The nanobody covers a patch made up of a beta strand, its flanking loops and a neighbouring helical face on a response regulator receiver domain-containing protein from Mucilaginibacter. Nothing here comes from experiment: both the structures and the effects on binding are computed.

Target sequence: MNLFIIDDDPFQHFIMEKMLTPHLTNPVDQVTHSDNADEILKFIEVNRSNADRLPDIIFLDLNMPIMNGWDFLERYKRIQQKITKLIPIYIISSSIDSRDISRLKKYTSVKDYVLKPVTRPALEKIFDTGAANAIQADLNDQ

Starting nanobody: QVQLVESGGGLVQVGGSLRLSCVVSGSISNFITMGWYRQAPGKRREMVADIFSSGSISYAGSVKGRFTISRDNAKKTSYLQMNNVKPEDTGVYYCRLQREGDYWGQGTQVTVSS

Folding the sequences together gives this model.
């Protein structure tokens, strides 16, 4: 399983590293840590036809400088139909209100949100759901 | 013209260390990633490590905690420090630079022996 984590907070990356262990139901084969949403979008766009280089799951922080998570979602929306792989996006945020939830529903790639601090049970639930989706995506890509 | 030249491959004992280098000649303007890939006999070429122009880094799970990628912008060089090597690390290691397309080095052989 290939994960992208997009967050400007180094502590969030540290927490995620500690929770991503070989003991999870679905082993994580690759993790990309980035604080630069624009660079990740460029990477996804140039690799849109190469499923092996694309993530299986994106964890996205909404509140980042320069290019925030909402900007990411808008630009991702414009390219997602050209991407050969279904990539679920999980929002990770310190706070999320009902306006945010309603807004997130407009993005079909967003599967759920998780409040910080992220917990191991929350990740295990995501990976159980993501494992089913990743298995189906792998069968379709073959 | 962009050309990539790997060096530092060779024979290394299980549990040992080896440092690979990749020098880029030509322009590296607007690159997205620079990285290392490997291919074992009879297997597909696989990603080992990537470093983005911003400095963000990605590792394959099989090498995480053992390998370290770095780069020196002034020298246009990327490095792969291989520590605690295992037999499964044996293969040809290729340096890669990605913009819109890929640029590859010729590869350097790494052989891990017990």

Numbering runs sequentially along each chain rather than following an antibody scheme. At the start, the binder's CDR2 lies along the target's Q30 to S34 strand and reaches E39, CDR1 rests on target F43 and V46, and CDR3 sits by target N47 and R53. Each design is compared with its parent, the best design up to that point.

## Design 1: S56->Y

S56->Y, in CDR2, is predicted to bind far worse. The parent's serine packs against target S34 at the end of the strand, whereas with tyrosine no reliable complex is modelled. An aromatic ring probably needs more room than this spot offers.

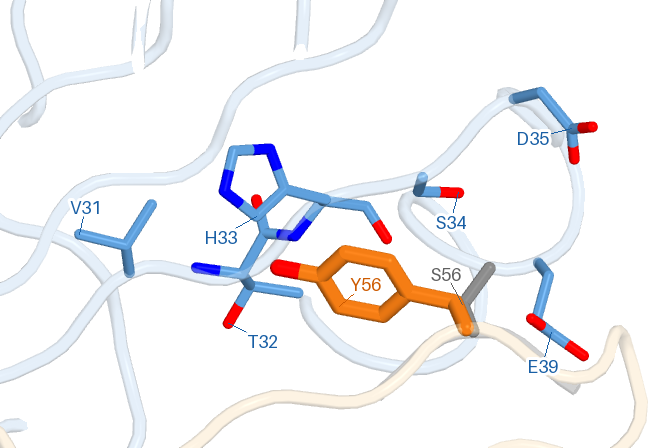
S56->Y overlaid on the parent's pose near target H33, S34 and D35, with the old side chain gray, the new one orange and target residues blue. In every panel, a dashed line is a polar contact in that particular model; the text counts only contacts that most of the models share.

## Design 2: S53->Y

For S53->Y, also in CDR2, the predicted effect is strongly negative. The serine hydrogen-bonds to target E39, and the variant has no dependable binding mode. Tyrosine keeps a hydroxyl but holds it much farther from the backbone, likely too far for the same bond.

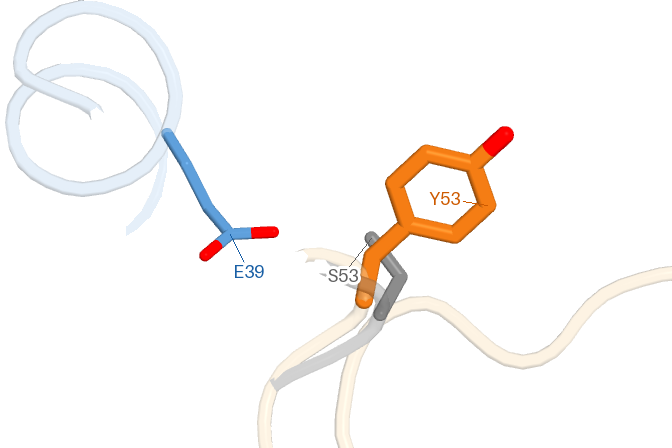
S53->Y superimposed on the parent's pose beside target E39.

## Design 3: R96->Q

With R96->Q in CDR3, the nanobody is predicted to bind better. The arginine sits close to target R53, putting two positive charges together. Neutral glutamine only grazes R53, and the binder's framework Y37 gains a hydrogen bond to that residue. Relief of charge repulsion is the likely reason, and this design becomes the parent.

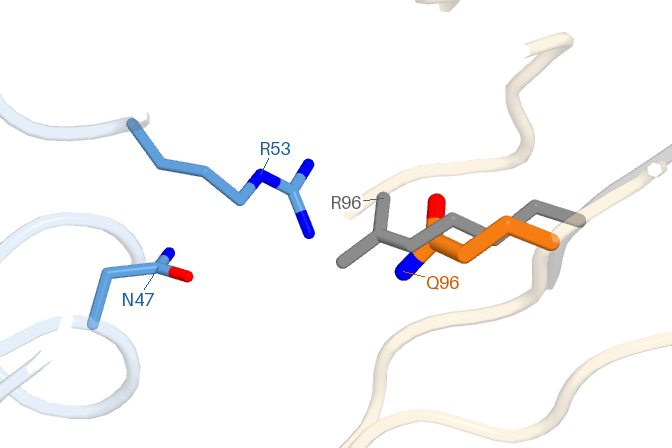
R96->Q with target N47 and R53.

## Design 4: S58->M

The CDR2 change S58->M is predicted to bind much more weakly. In the parent, S58 packs on target T32 and hydrogen-bonds to both T32 and the backbone of V31. Methionine is longer and has no hydroxyl to offer the strand, and the model finds no convincing placement for the binder.

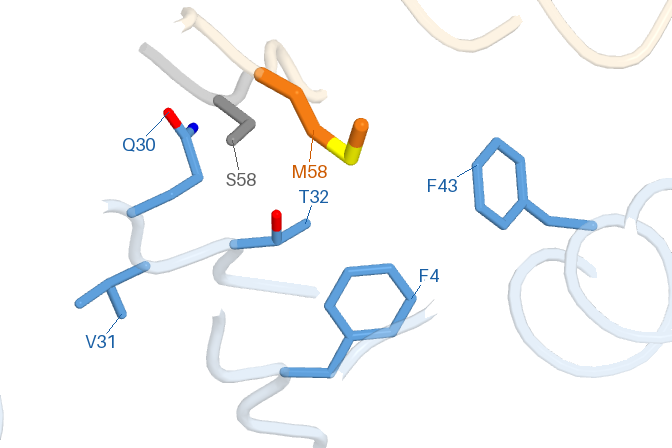
S58->M near target Q30, V31 and T32.

## Design 5: S58->Y

At the same position, S58->Y has a large negative predicted effect. No trustworthy complex emerges to replace the serine's bonds to target V31 and T32. A hydroxyl alone appears insufficient when it sits at the tip of a bulky ring.

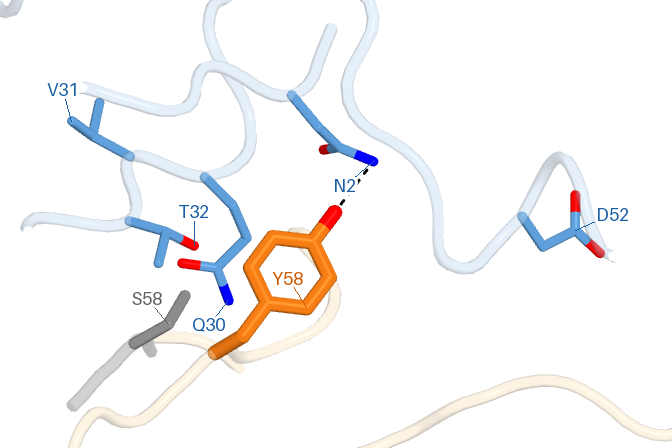
S58->Y alongside target Q30, V31 and T32.

## Design 6: I32->V

In CDR1, I32->V is predicted to bind far worse. The isoleucine packs on target F43 and V46, a hydrophobic patch on the helix, and with valine the docking becomes uncertain. The extra carbon may be needed to reach that patch, though the contacts hardly explain so large an effect.

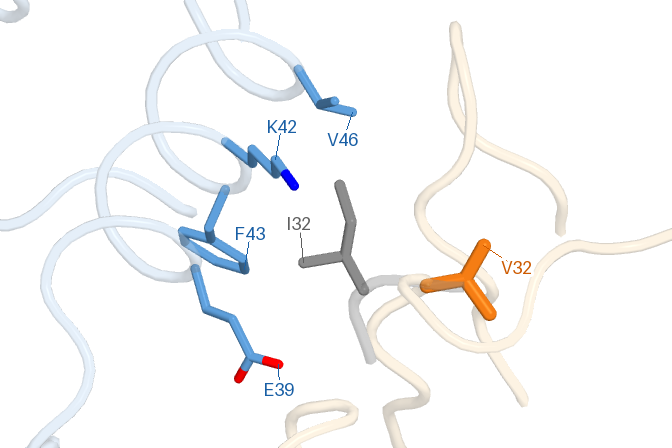
I32->V facing target K42, F43 and V46.

## Design 7: D102->E

D102->E, in CDR3, leaves predicted binding about the same. Aspartate forms a salt bridge with target R53, while the longer glutamate only brushes N47, N50 and R53. Keeping a negative charge nearby may matter more than the exact bridge. The parent retains D102.

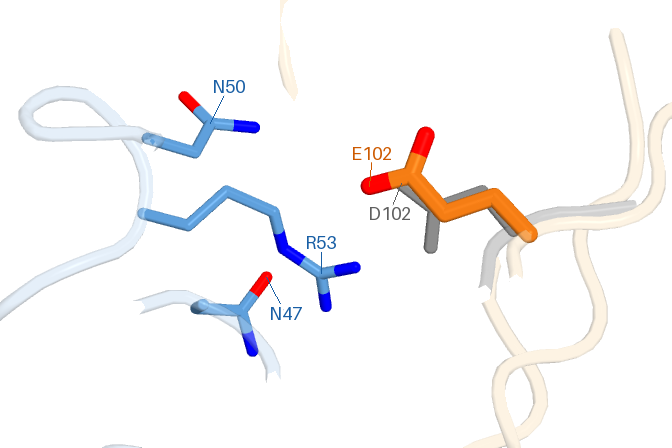
D102->E with target N47, N50 and R53.

## Design 8: R99->Y

The predicted effect of R99->Y in CDR3 is negative. The arginine has only marginal contact with target V46, and tyrosine makes no lasting contact with the target at all. So small a difference in contacts leaves the decline unexplained, and R99 stays.

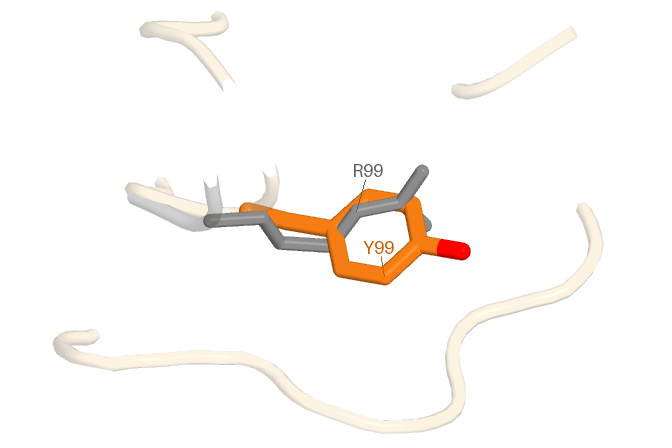
R99->Y, with no target residue near enough to be shown.

## Design 9: F52->K

A nanobody carrying F52->K in CDR2 is predicted to bind much more weakly. The phenylalanine packs against target T32, E39, I40 and F43, bridging strand and helix. Lysine could in principle pair with E39, but it yields no credible complex, perhaps because it puts a charge into a largely nonpolar site and gives up the ring.

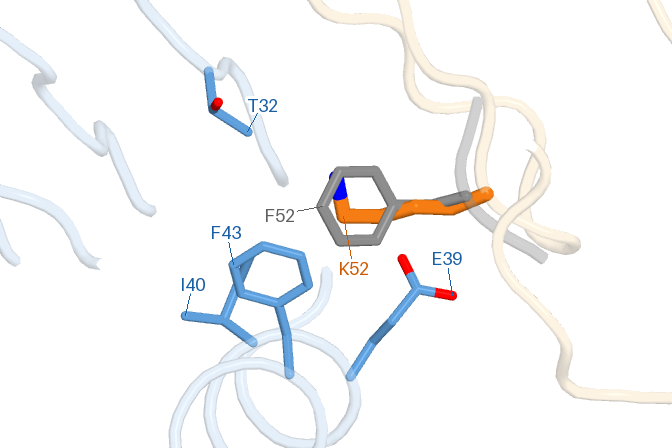
F52->K overlaid on the parent's pose among target T32, E39, I40 and F43.

## Design 10: S58->V

Back in the middle of CDR2, S58->V is predicted to bind far worse. Valine is compact, but it is branched and cannot make the serine's side-chain hydrogen bonds to the target strand at V31 and T32. The binder's placement is again unreliable. Taken with methionine and tyrosine, this suggests the site needs a residue that is both small and polar.

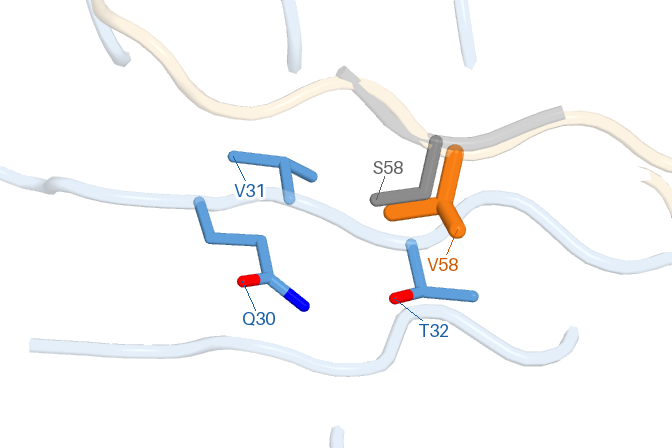
S58->V next to target Q30, V31 and T32.

## Design 11: F52->I

The CDR2 change F52->I has a strongly negative predicted effect. Isoleucine preserves hydrophobicity, yet the packing on target T32, E39, I40 and F43 gives way to an ill-defined complex. Since lysine fares similarly, the size and flat shape of the ring seem to be what this site requires.

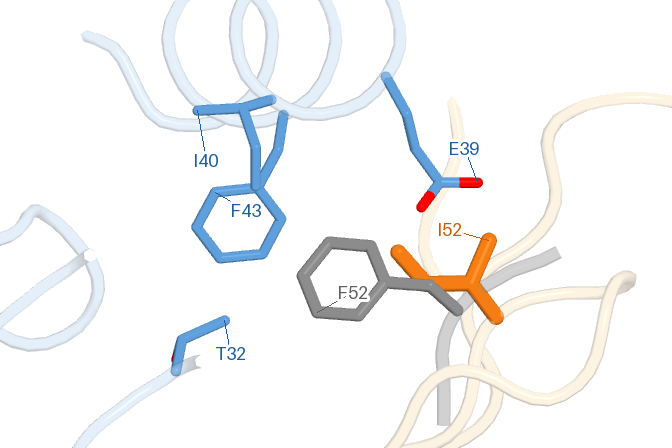
F52->I placed on the parent's pose, with target T32, E39, I40 and F43.

## Design 12: S56->R

With S56->R in CDR2, the design is predicted to bind much worse. In the current parent, the serine lightly touches target H33, S34, D35 and E39. Two of those are acidic, but arginine gives no well-defined complex. As with tyrosine, bulk is the likely problem, so light contact need not mean spare room.

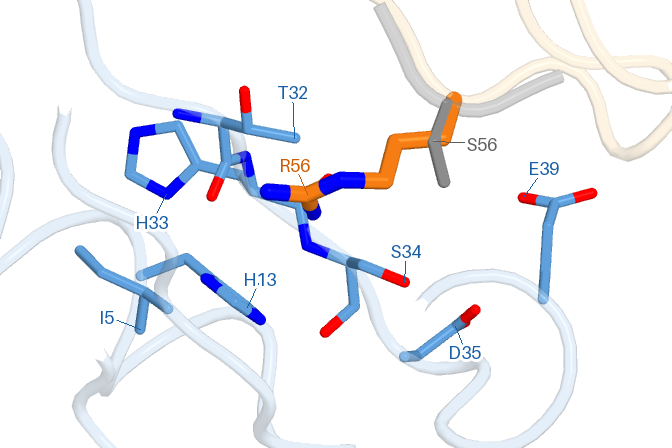
S56->R superimposed on the parent's pose near target H33, S34, D35 and E39.

## Design 13: Q98->F

In CDR3, Q98->F is predicted to bind far more weakly. Glutamine does two jobs, packing on target V46 and hydrogen-bonding to N47. Phenylalanine might suit the nearby hydrophobic patch, but it is bulkier and cannot make that bond, which may be why no reliable binding mode is found.

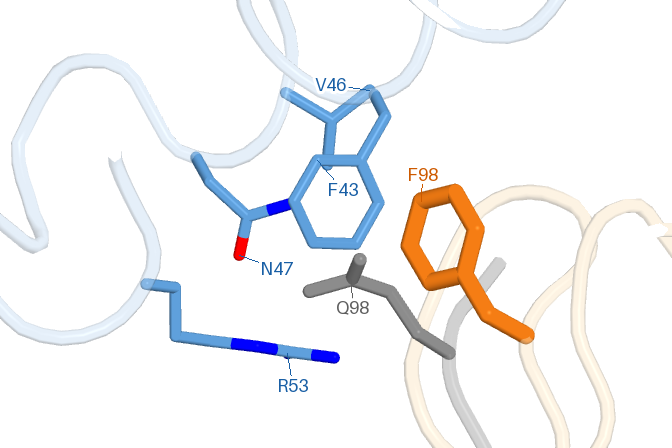
Q98->F by target F43, V46 and N47.

## Design 14: D50->W

For D50->W, at the start of CDR2, the predicted effect is large and negative. The parent's aspartate forms a salt bridge with target R53, and the variant cannot be placed with confidence. Tryptophan removes the charge and adds a large ring, and either could be responsible.

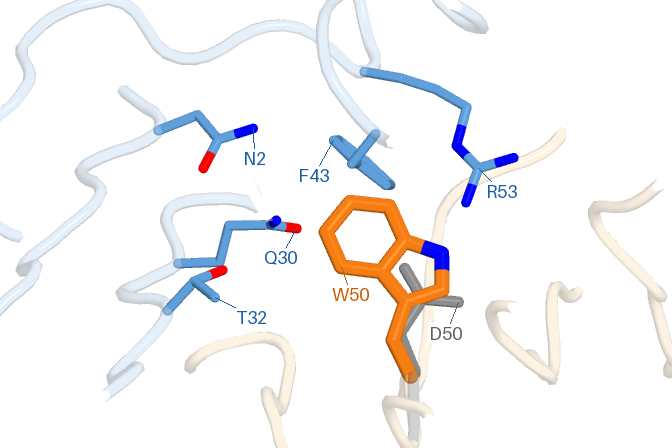
D50->W overlaid on the parent's pose near target T32, F43 and R53.

## Design 15: Y59->M

Y59->M, toward the end of CDR2, is predicted to bind more tightly. The tyrosine only skims target D29, Q30 and V31, while M59 forms a backbone-to-backbone hydrogen bond with V31. Binder I57 also gains a backbone-to-backbone bond with target H33, and binder S56 a hydrogen bond to S34. None of these uses the methionine side chain, so losing the ring may simply let CDR2 settle against the target strand, much as strands pair in a sheet. This design is the new parent.

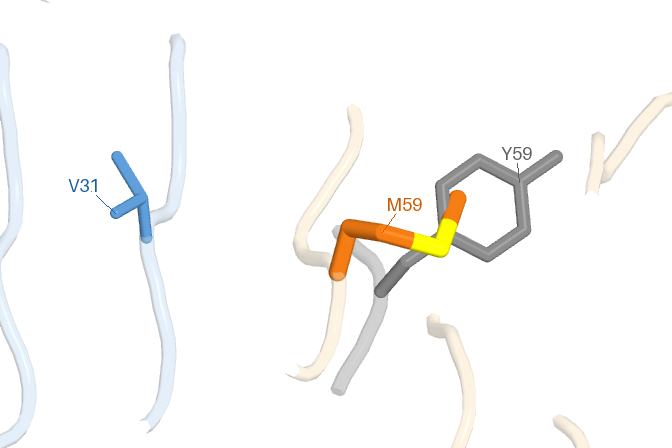
Y59->M beside target V31.

## Design 16: I57->L

The CDR2 change I57->L is predicted to bind better. Isoleucine and leucine make the same backbone-to-backbone hydrogen bond with target H33, so the contacts do not account for the gain. Moving the side chain's branch away from the backbone might ease the local fit. The change is kept.

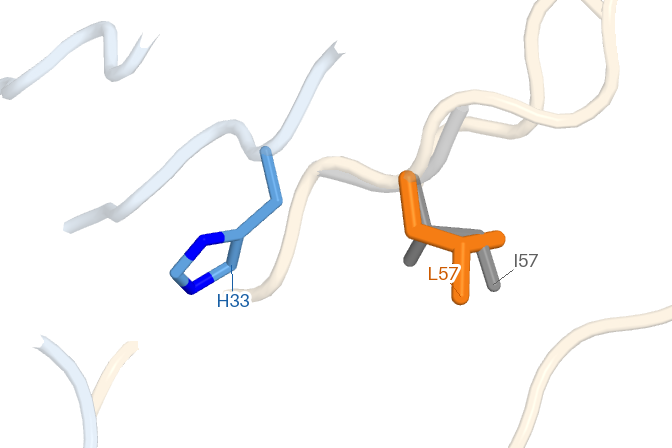
I57->L beside target H33.

## What this target wants

The best design overall carries R96->Q/Y59->M/I57->L. It is predicted to bind far better than the starting nanobody, with a confidently modelled interface.

Final sequence: QVQLVESGGGLVQVGGSLRLSCVVSGSISNFITMGWYRQAPGKRREMVADIFSSGSLSMAGSVKGRFTISRDNAKKTSYLQMNNVKPEDTGVYYCQLQREGDYWGQGTQVTVSS

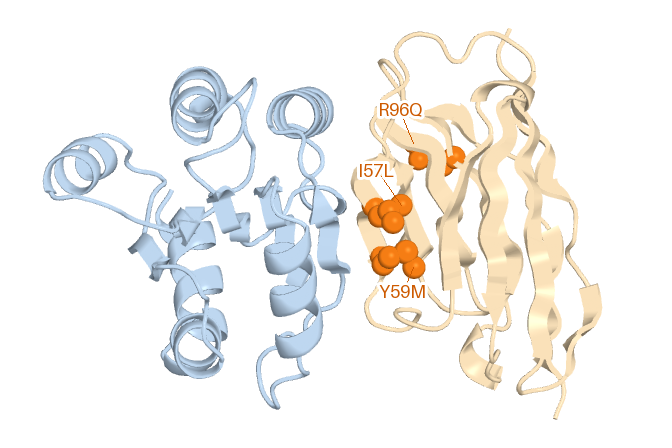
The final complex, with the target pale blue, the binder pale orange and the side chains that differ from the start as orange spheres.

The predictions favor a CDR2 that pairs closely with the target strand, with binder L57 and M59 bonding through their backbones to H33 and V31. The neighbouring binder positions do best as small, polar serines: S58 for target Q30 and T32, S56 for S34, and S53, alongside S54, for E39.

On the helix, the modelled preference is for an aromatic F52 against target I40 and F43, a full-length I32 against F43 and V46, and a Q98 that can both pack on V46 and bond to N47. Around target R53, the predictions favor acidic or neutral polar binder residues: D50, Y37, Q96, and either acid at 102. Framework salt bridges from binder R44 to target D52 and from binder K64 to target E17 also feature, though neither is tested by a change.

The predictions argue against a positive charge beside target R53, larger side chains at binder positions 53, 56 and 58, smaller or non-aromatic replacements in the hydrophobic contacts at 32 and 52, and aromatic rings at 50, 59, 98 and 99.